# Side-chain swaps in a minibinder against a Bacillus DUF3850 protein

How does a small protein hold on to a surface that mixes exposed backbone, greasy patches and charged side chains? Backbone needs hydrogen-bond partners, greasy patches need cover, and charges are costly to take out of water. That was the problem posed by our target, a DUF3850 domain-containing protein from Bacillus.

The target sequence: MIVHHLKILPEEFEAISKGAAEVTVSENIYKAKDVLCLHEWKGECTKRVIEVLVLDRRQSLTPGLIVLKIEKMKEGENNSDLFK

The starting minibinder, 86 residues long: GSEEEYEYNYRRLSFQGPDGDNGWRIVIIVSPKEVNLVVDINENATPEVIEEARKKGEKVLAKLRKKYPDYEIKYRYQSNRPTLVR

Computed backbone of the complex, before any changes:
């Protein structure tokens, strides 16, 4: 499992926040069971971040692009003591 | 699901240190027999930030071993630089 850090535009961030199941990437380095840490970016990163699990990947109809099937993971139990 | 909630059996916790994008983030992924503890450190982090992250990671690891005594715990550091999705 690798955690990848990606910058995405606010419109795509909102779509994923609302349950969009796919994200299109330009590199073929993302594998099933990897995690994407998606940073909202408006010329600079904002404070908003979403972590999603990669479920699968396929070639896009657009050459050079890969479509990743993604899913938001469930929040873990409240474990504030873990980070004290 | 069919085998241990085959599609949705992953849970996450994350915490970002005080230095935002120039600091560190801890990500914990709990899956059916495995816990991944990843300490992400920005490539431009100062030595002080790196040491803070190391100390936090070790404290979290100790707590995870107590919380999940029967799970395989994978613990690693990762240098990160966020990149455009495309």

All the structures and binding effects here were predicted by computer, and none was measured. In each round, a script made one or more swaps in the best binder so far, which we will call the incumbent.

## The target's amino terminus and the binder's tail

We began with R76E, in the binder's fourth strand, where Arg76 hydrogen-bonded to the backbone of target Met1. In the prediction, the swap appeared to have no real effect on binding, and the incumbent stayed. Glu76 only grazed Met1, and the binder shifted, picking up contacts with target Val3 and Cys37. Those gains may have offset the losses.

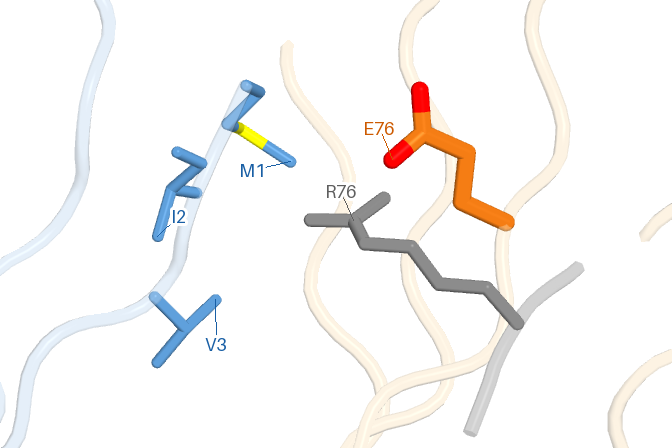
R76E beside target Met1, Ile2 and Val3, with the old side chain gray, the new one orange and target residues blue. Each close-up shows one of several predicted models, with close polar atoms joined by dashes; a bond that most other predictions lack is treated as absent in the text.

Round two was Y10W+V60I+R76M. The binder's loop residue Tyr10 lay against target Met1, Leu53 and Met73, its helical Val60 brushed target Leu82 and Phe83, and its Arg76 held that backbone bond. The predicted outlook was neutral, so nothing was kept. Trp10 additionally reached target Lys33, Ile60 met Phe83 and Met76 met Val3, but contacts lost elsewhere perhaps cancelled any benefit.

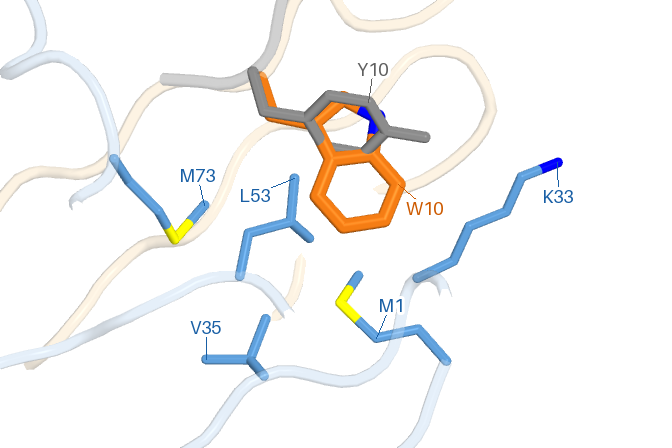
Y10W among target Met1, Lys33, Leu53 and Met73.

Next came L13Y+R81H+R86Y. Leu13, in the binder's first strand, touched target Gly76, Asn79 and Phe83. In the binder's tail, Arg81 skimmed target His5, while Arg86 formed a salt bridge with target Glu12 and lay along Thr24 to Ser26. With these swaps made, binding was predicted to be poorer. No reliable binding arrangement emerged for this discarded variant, so contacts could not explain the result.

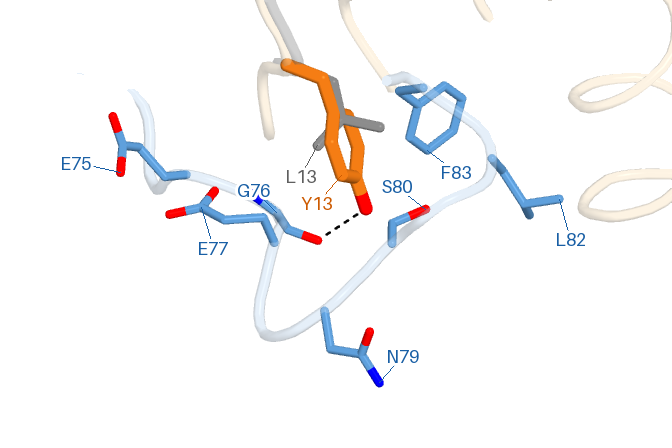
L13Y with target Gly76, Asn79, Leu82 and Phe83.

## Around target His5 and Glu51

Round four tried D40N in the binder's third strand, where Asp40 rested against target His5 and hydrogen-bonded to it. The computed call was improved binding, and the variant became the incumbent. Asn40 still touched His5, without the hydrogen bond in this model, and binder Val85 gained target Leu6. A neutral amide may be cheaper to bury here than a carboxylate of similar shape.

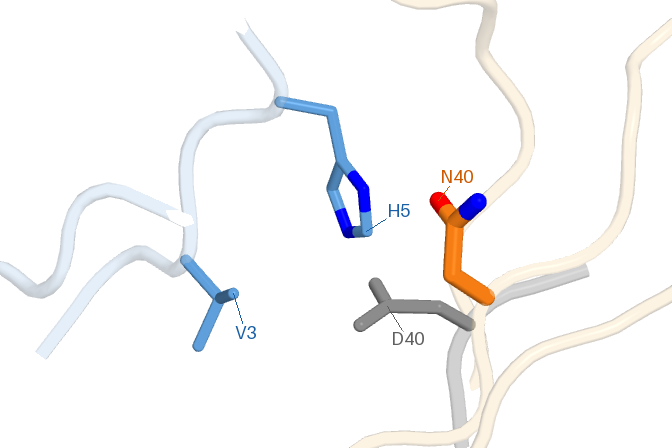
D40N next to target Val3 and His5.

Then came S2K+R12L+K63Q. Binder Ser2 had no lasting contact, Arg12 paired with target Glu51 and touched Met73, and the helical Lys63 bonded to the backbone of target Asp81 and Lys84. The variant was expected to be less able to bind, and was dropped. Leu12 preserved the backbone bonds to target Lys74 and Gly76 but lost the salt bridge, while Gln63 lost both hydrogen bonds. Either loss could have mattered.

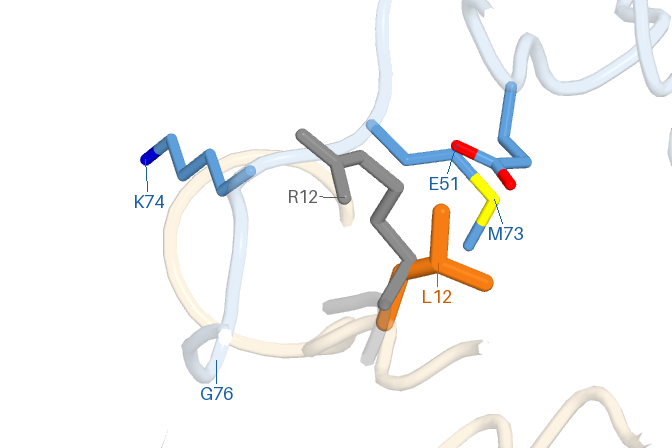
R12L with target Glu51, Met73, Lys74 and Gly76.

Round six combined Y6V+Y10V+S14R. Binder Tyr6 had no steady partner, Tyr10 covered target Met1, Leu53 and Met73, and Ser14 hydrogen-bonded to target Glu51. Of the two designs, the better predicted binder was the incumbent. Val10 no longer reached Met1, while Arg14 formed a salt bridge with Glu51. Possibly the smaller residue covered too little, or another arginine crowded an acid already served by two.

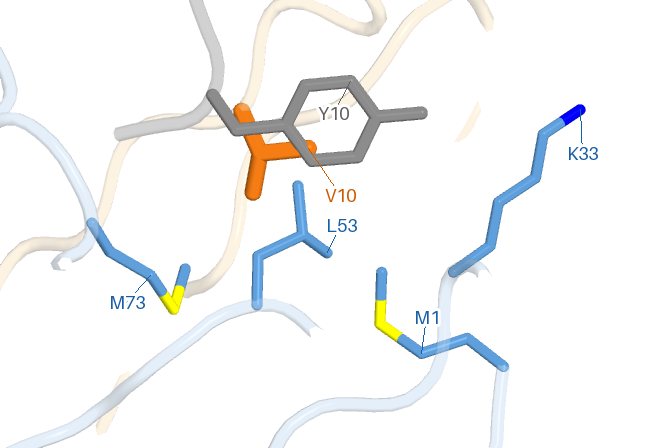
Y10V facing target Met1, Lys33, Leu53 and Met73.

Y6T+N40D changed the binder's unengaged Tyr6 and its Asn40, which leaned on target His5. In the model, the pair appeared to impair binding and was set aside. Asp40 regained its hydrogen bond, binder Val85 lost target Leu6, and Thr6 found no partner. Together with round four, this suggested that the acid cost more than its hydrogen bond repaid.

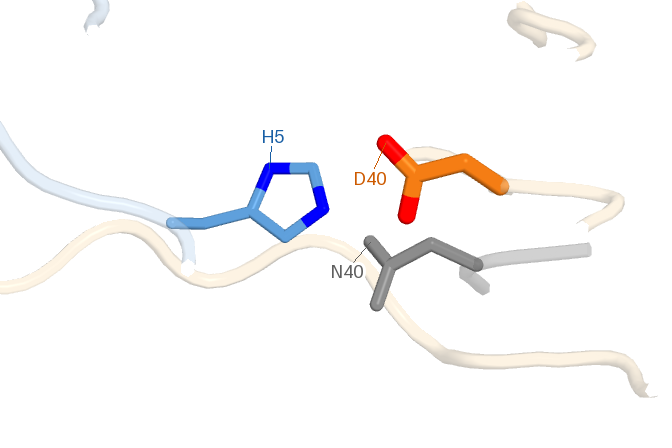
N40D beside target His5.

## The binder's tail and second strand

Round eight was S14Y+V85Q. Binder Ser14 bonded to target Glu51, while Val85 nestled among target Leu6, Ile8 and Val25 and paired backbones with Lys7 and Ser26. The computed outlook was negative, so the incumbent stayed. The binder shifted, Tyr14 went to target Phe83, and Gln85 lost Ile8 while bonding to target Tyr30. A polar amide probably suited that greasy patch poorly, though Tyr14 may have shared the blame.

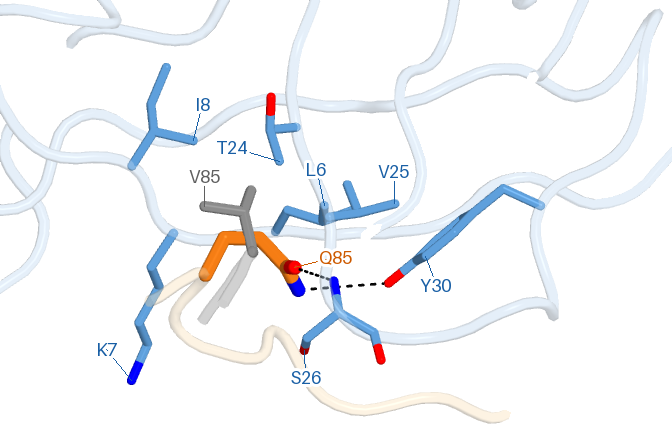
V85Q among target Leu6, Ile8, Val25, Ser26 and Tyr30.

I28W altered a second-strand binder residue that sat against target Phe83. With this swap made, binding was expected to be poorer, and it was not kept. Trp28 met target Leu82 instead, the binder moved, and its Tyr10 left target Met1 and Leu53. The indole was presumably too bulky for the original fit.

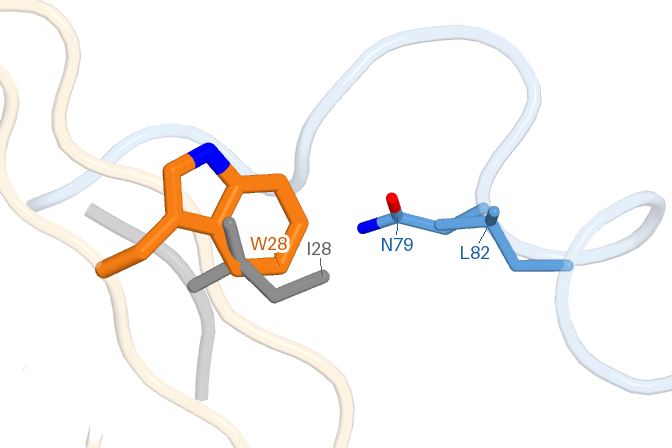
I28W near target Asn79 and Leu82, with the old binder laid onto the new pose.

Round ten brought V27L+N80Y. Val27, in the binder's second strand, scarcely reached target Glu51, and Asn80, in its fourth, only brushed target His5. The computed call was greatly improved binding, and both swaps were carried forward. Leu27 now pressed against target Val3 and Glu51, and Tyr80 against His5. Larger side chains plausibly filled two loose spots, although neither swap was tested alone.

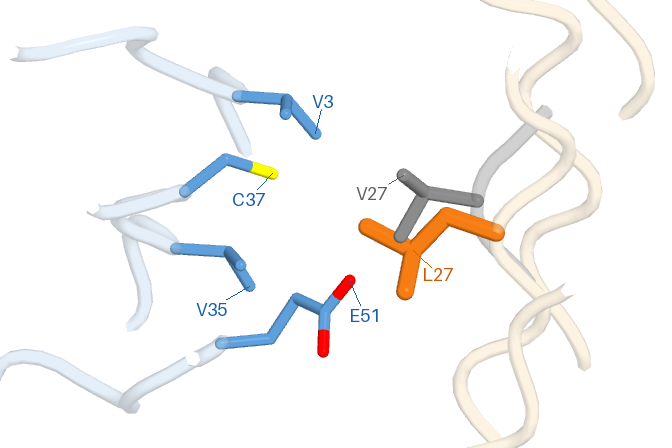
V27L with target Val3, Val35, Cys37 and Glu51.

## Where the backbones pair

T83Q changed a binder tail residue whose backbone hydrogen-bonded to those of target His5 and Lys7. The variant was predicted to be about as able to bind, so Thr83 stayed. Gln83 made the same bonds, which was probably why the side chain mattered little.

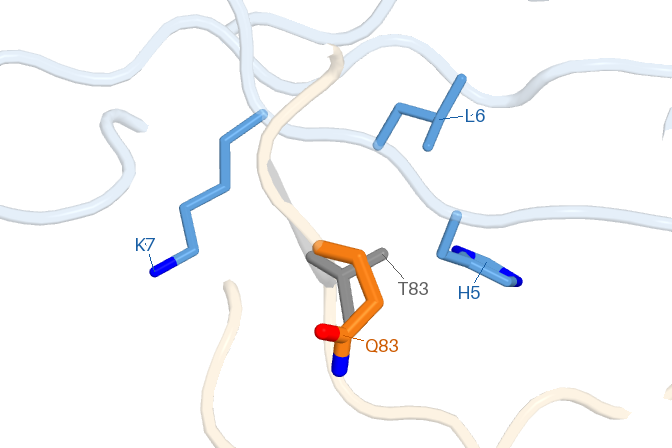
T83Q alongside target His5, Leu6 and Lys7.

Round twelve, R12Y+T83Q, repeated that swap and replaced binder Arg12, which paired with target Glu51, touched Met73 and bonded backbone to backbone with Lys74 and Gly76. Between variant and incumbent, the prediction favored the incumbent. Gln83 kept its bonds, but Tyr12 traded the salt bridge for a hydrogen bond and lost the backbone link to Lys74. Since T83Q alone had been neutral, R12Y was the likely cause.

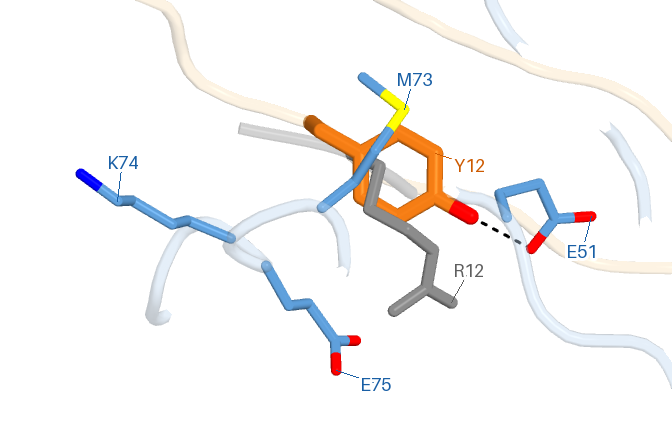
R12Y with target Glu51, Met73, Lys74 and Glu75.

## Across the binder's sheet

Next was L13Y+N36V+Y80W. Binder Leu13 touched target Gly76, Asn79 and Phe83, Asn36 touched target Met1, and Tyr80 lay on target His5. The modelled swaps appeared to impair binding severely and were discarded. Tyr13 lost Asn79, and binder Ile26 and Lys56 stopped packing against Phe83. Val36 kept Met1, while Trp80 added target His39 and Cys45. Tyr13 may have disturbed the fit around Phe83, but its effect was never isolated.

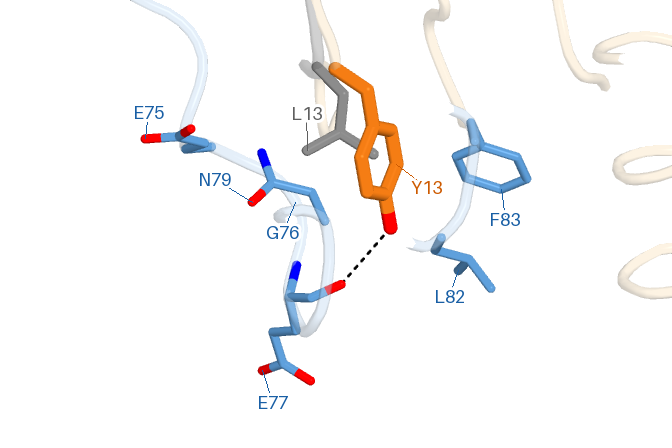
L13Y among target Gly76, Glu77, Asn79 and Phe83.

Round fourteen tried R25M in the binder's second strand, where Arg25 lay against target Val49 and formed a salt bridge with Glu51. The predicted outlook was neutral, leaving the incumbent in place. Met25 turned to target His5, and binder Arg12 gained packing against Glu51. That acid perhaps did not need a second arginine.

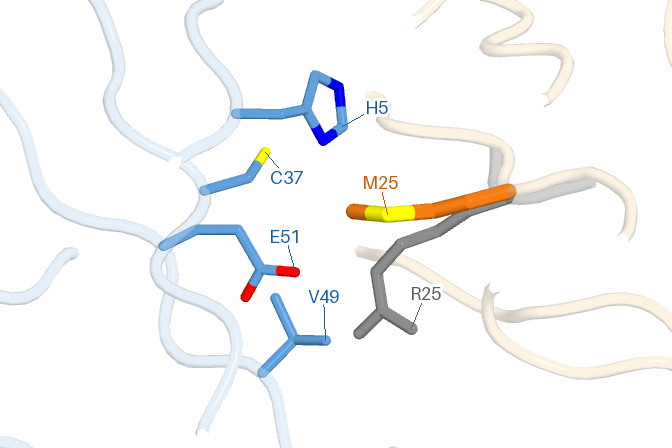
R25M with target His5, Cys37, Val49 and Glu51.

R25M+V30I+R76V replaced that same arginine, together with binder Val30, which had no regular target contact, and Arg76, which bonded to the backbone of target Met1. With all three made, binding was predicted to be better, and this became the incumbent. Met25 touched target His5 and Cys37, and binder Tyr10 recovered Met1, while Ile30 and Val76 had no stable partners. Shedding two charges may have helped, but the contacts singled out no one swap.

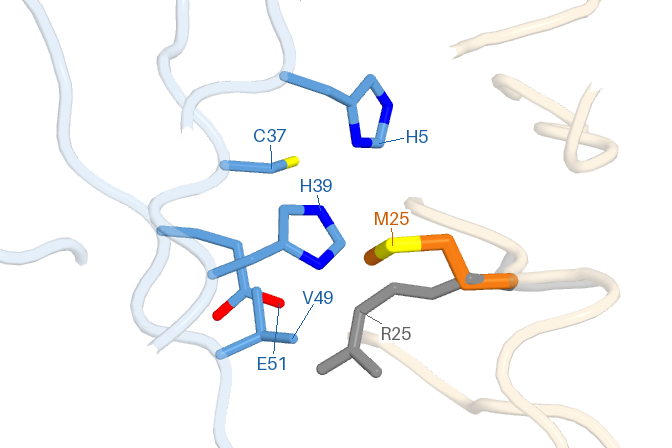
R25M near target His5, Cys37, His39, Val49 and Glu51.

Round sixteen tested R12Y alone, with binder Arg12 paired to target Glu51 and resting on Met73 and Glu75. Of the two designs, the stronger predicted binder was the incumbent. Tyr12 kept the packing and both backbone bonds, but offered Glu51 only a neutral hydrogen bond. Losing the positive charge was the likely cost, which fitted the leucine variant too.

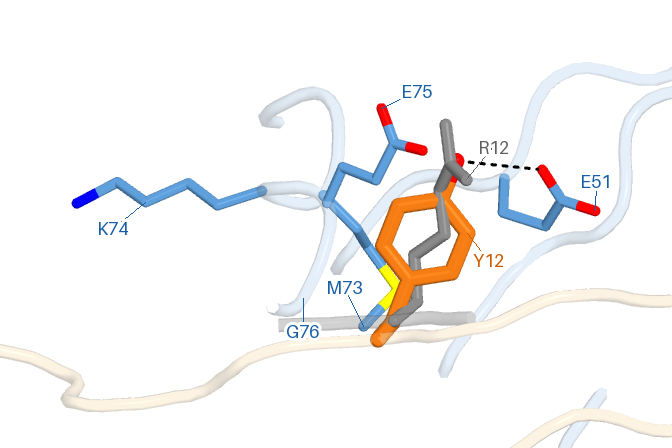
R12Y beside target Glu51, Met73, Lys74, Glu75 and Gly76.

## The whole interface

The best design overall carried R25M+V27L+V30I+D40N+R76V+N80Y. It was predicted to bind far better than the start, and its interface was modelled with confidence.

Its sequence: GSEEEYEYNYRRLSFQGPDGDNGWMILIIISPKEVNLVVNINENATPEVIEEARKKGEKVLAKLRKKYPDYEIKYVYQSYRPTLVR

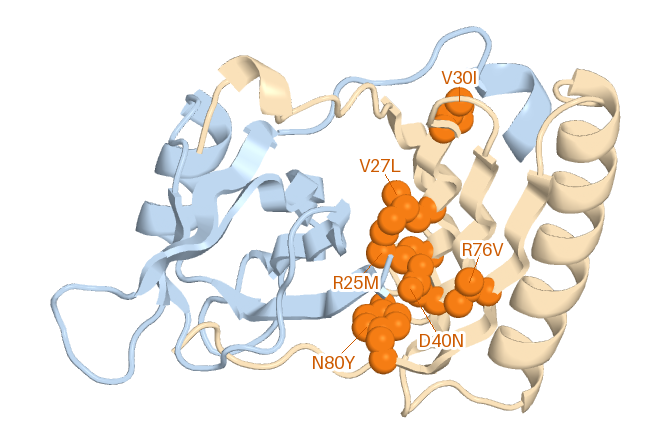
The final complex, with the target pale blue, the binder pale orange and side chains that differ from the start as orange spheres.

So what did this target want? The predictions favored a binder tail that paired backbones with target His5, Lys7 and Ser26, with nonpolar Val85 against target Leu6, Ile8 and Val25, and Arg86 beside target Glu12. They favored a hydrophobic cradle for target Phe83, built from binder Leu13, Phe15, Ile26 and Ile28, and a positive Arg12 and small, polar Ser14 facing target Glu51.

Around target Val3 and His5, the preferred binder residues were uncharged: Met25, Leu27, the amide Asn40 and the aromatic Tyr80. An aromatic at binder position 10 covered target Met1 and Leu53, while positions 76 and 83 tolerated change.

The predictions argued against an acid at binder position 40, an uncharged residue at 12 and tryptophan at 28. Less certainly, because these came only in combinations, they also disfavored tyrosine at 13, large residues at 14 and a polar side chain at 85.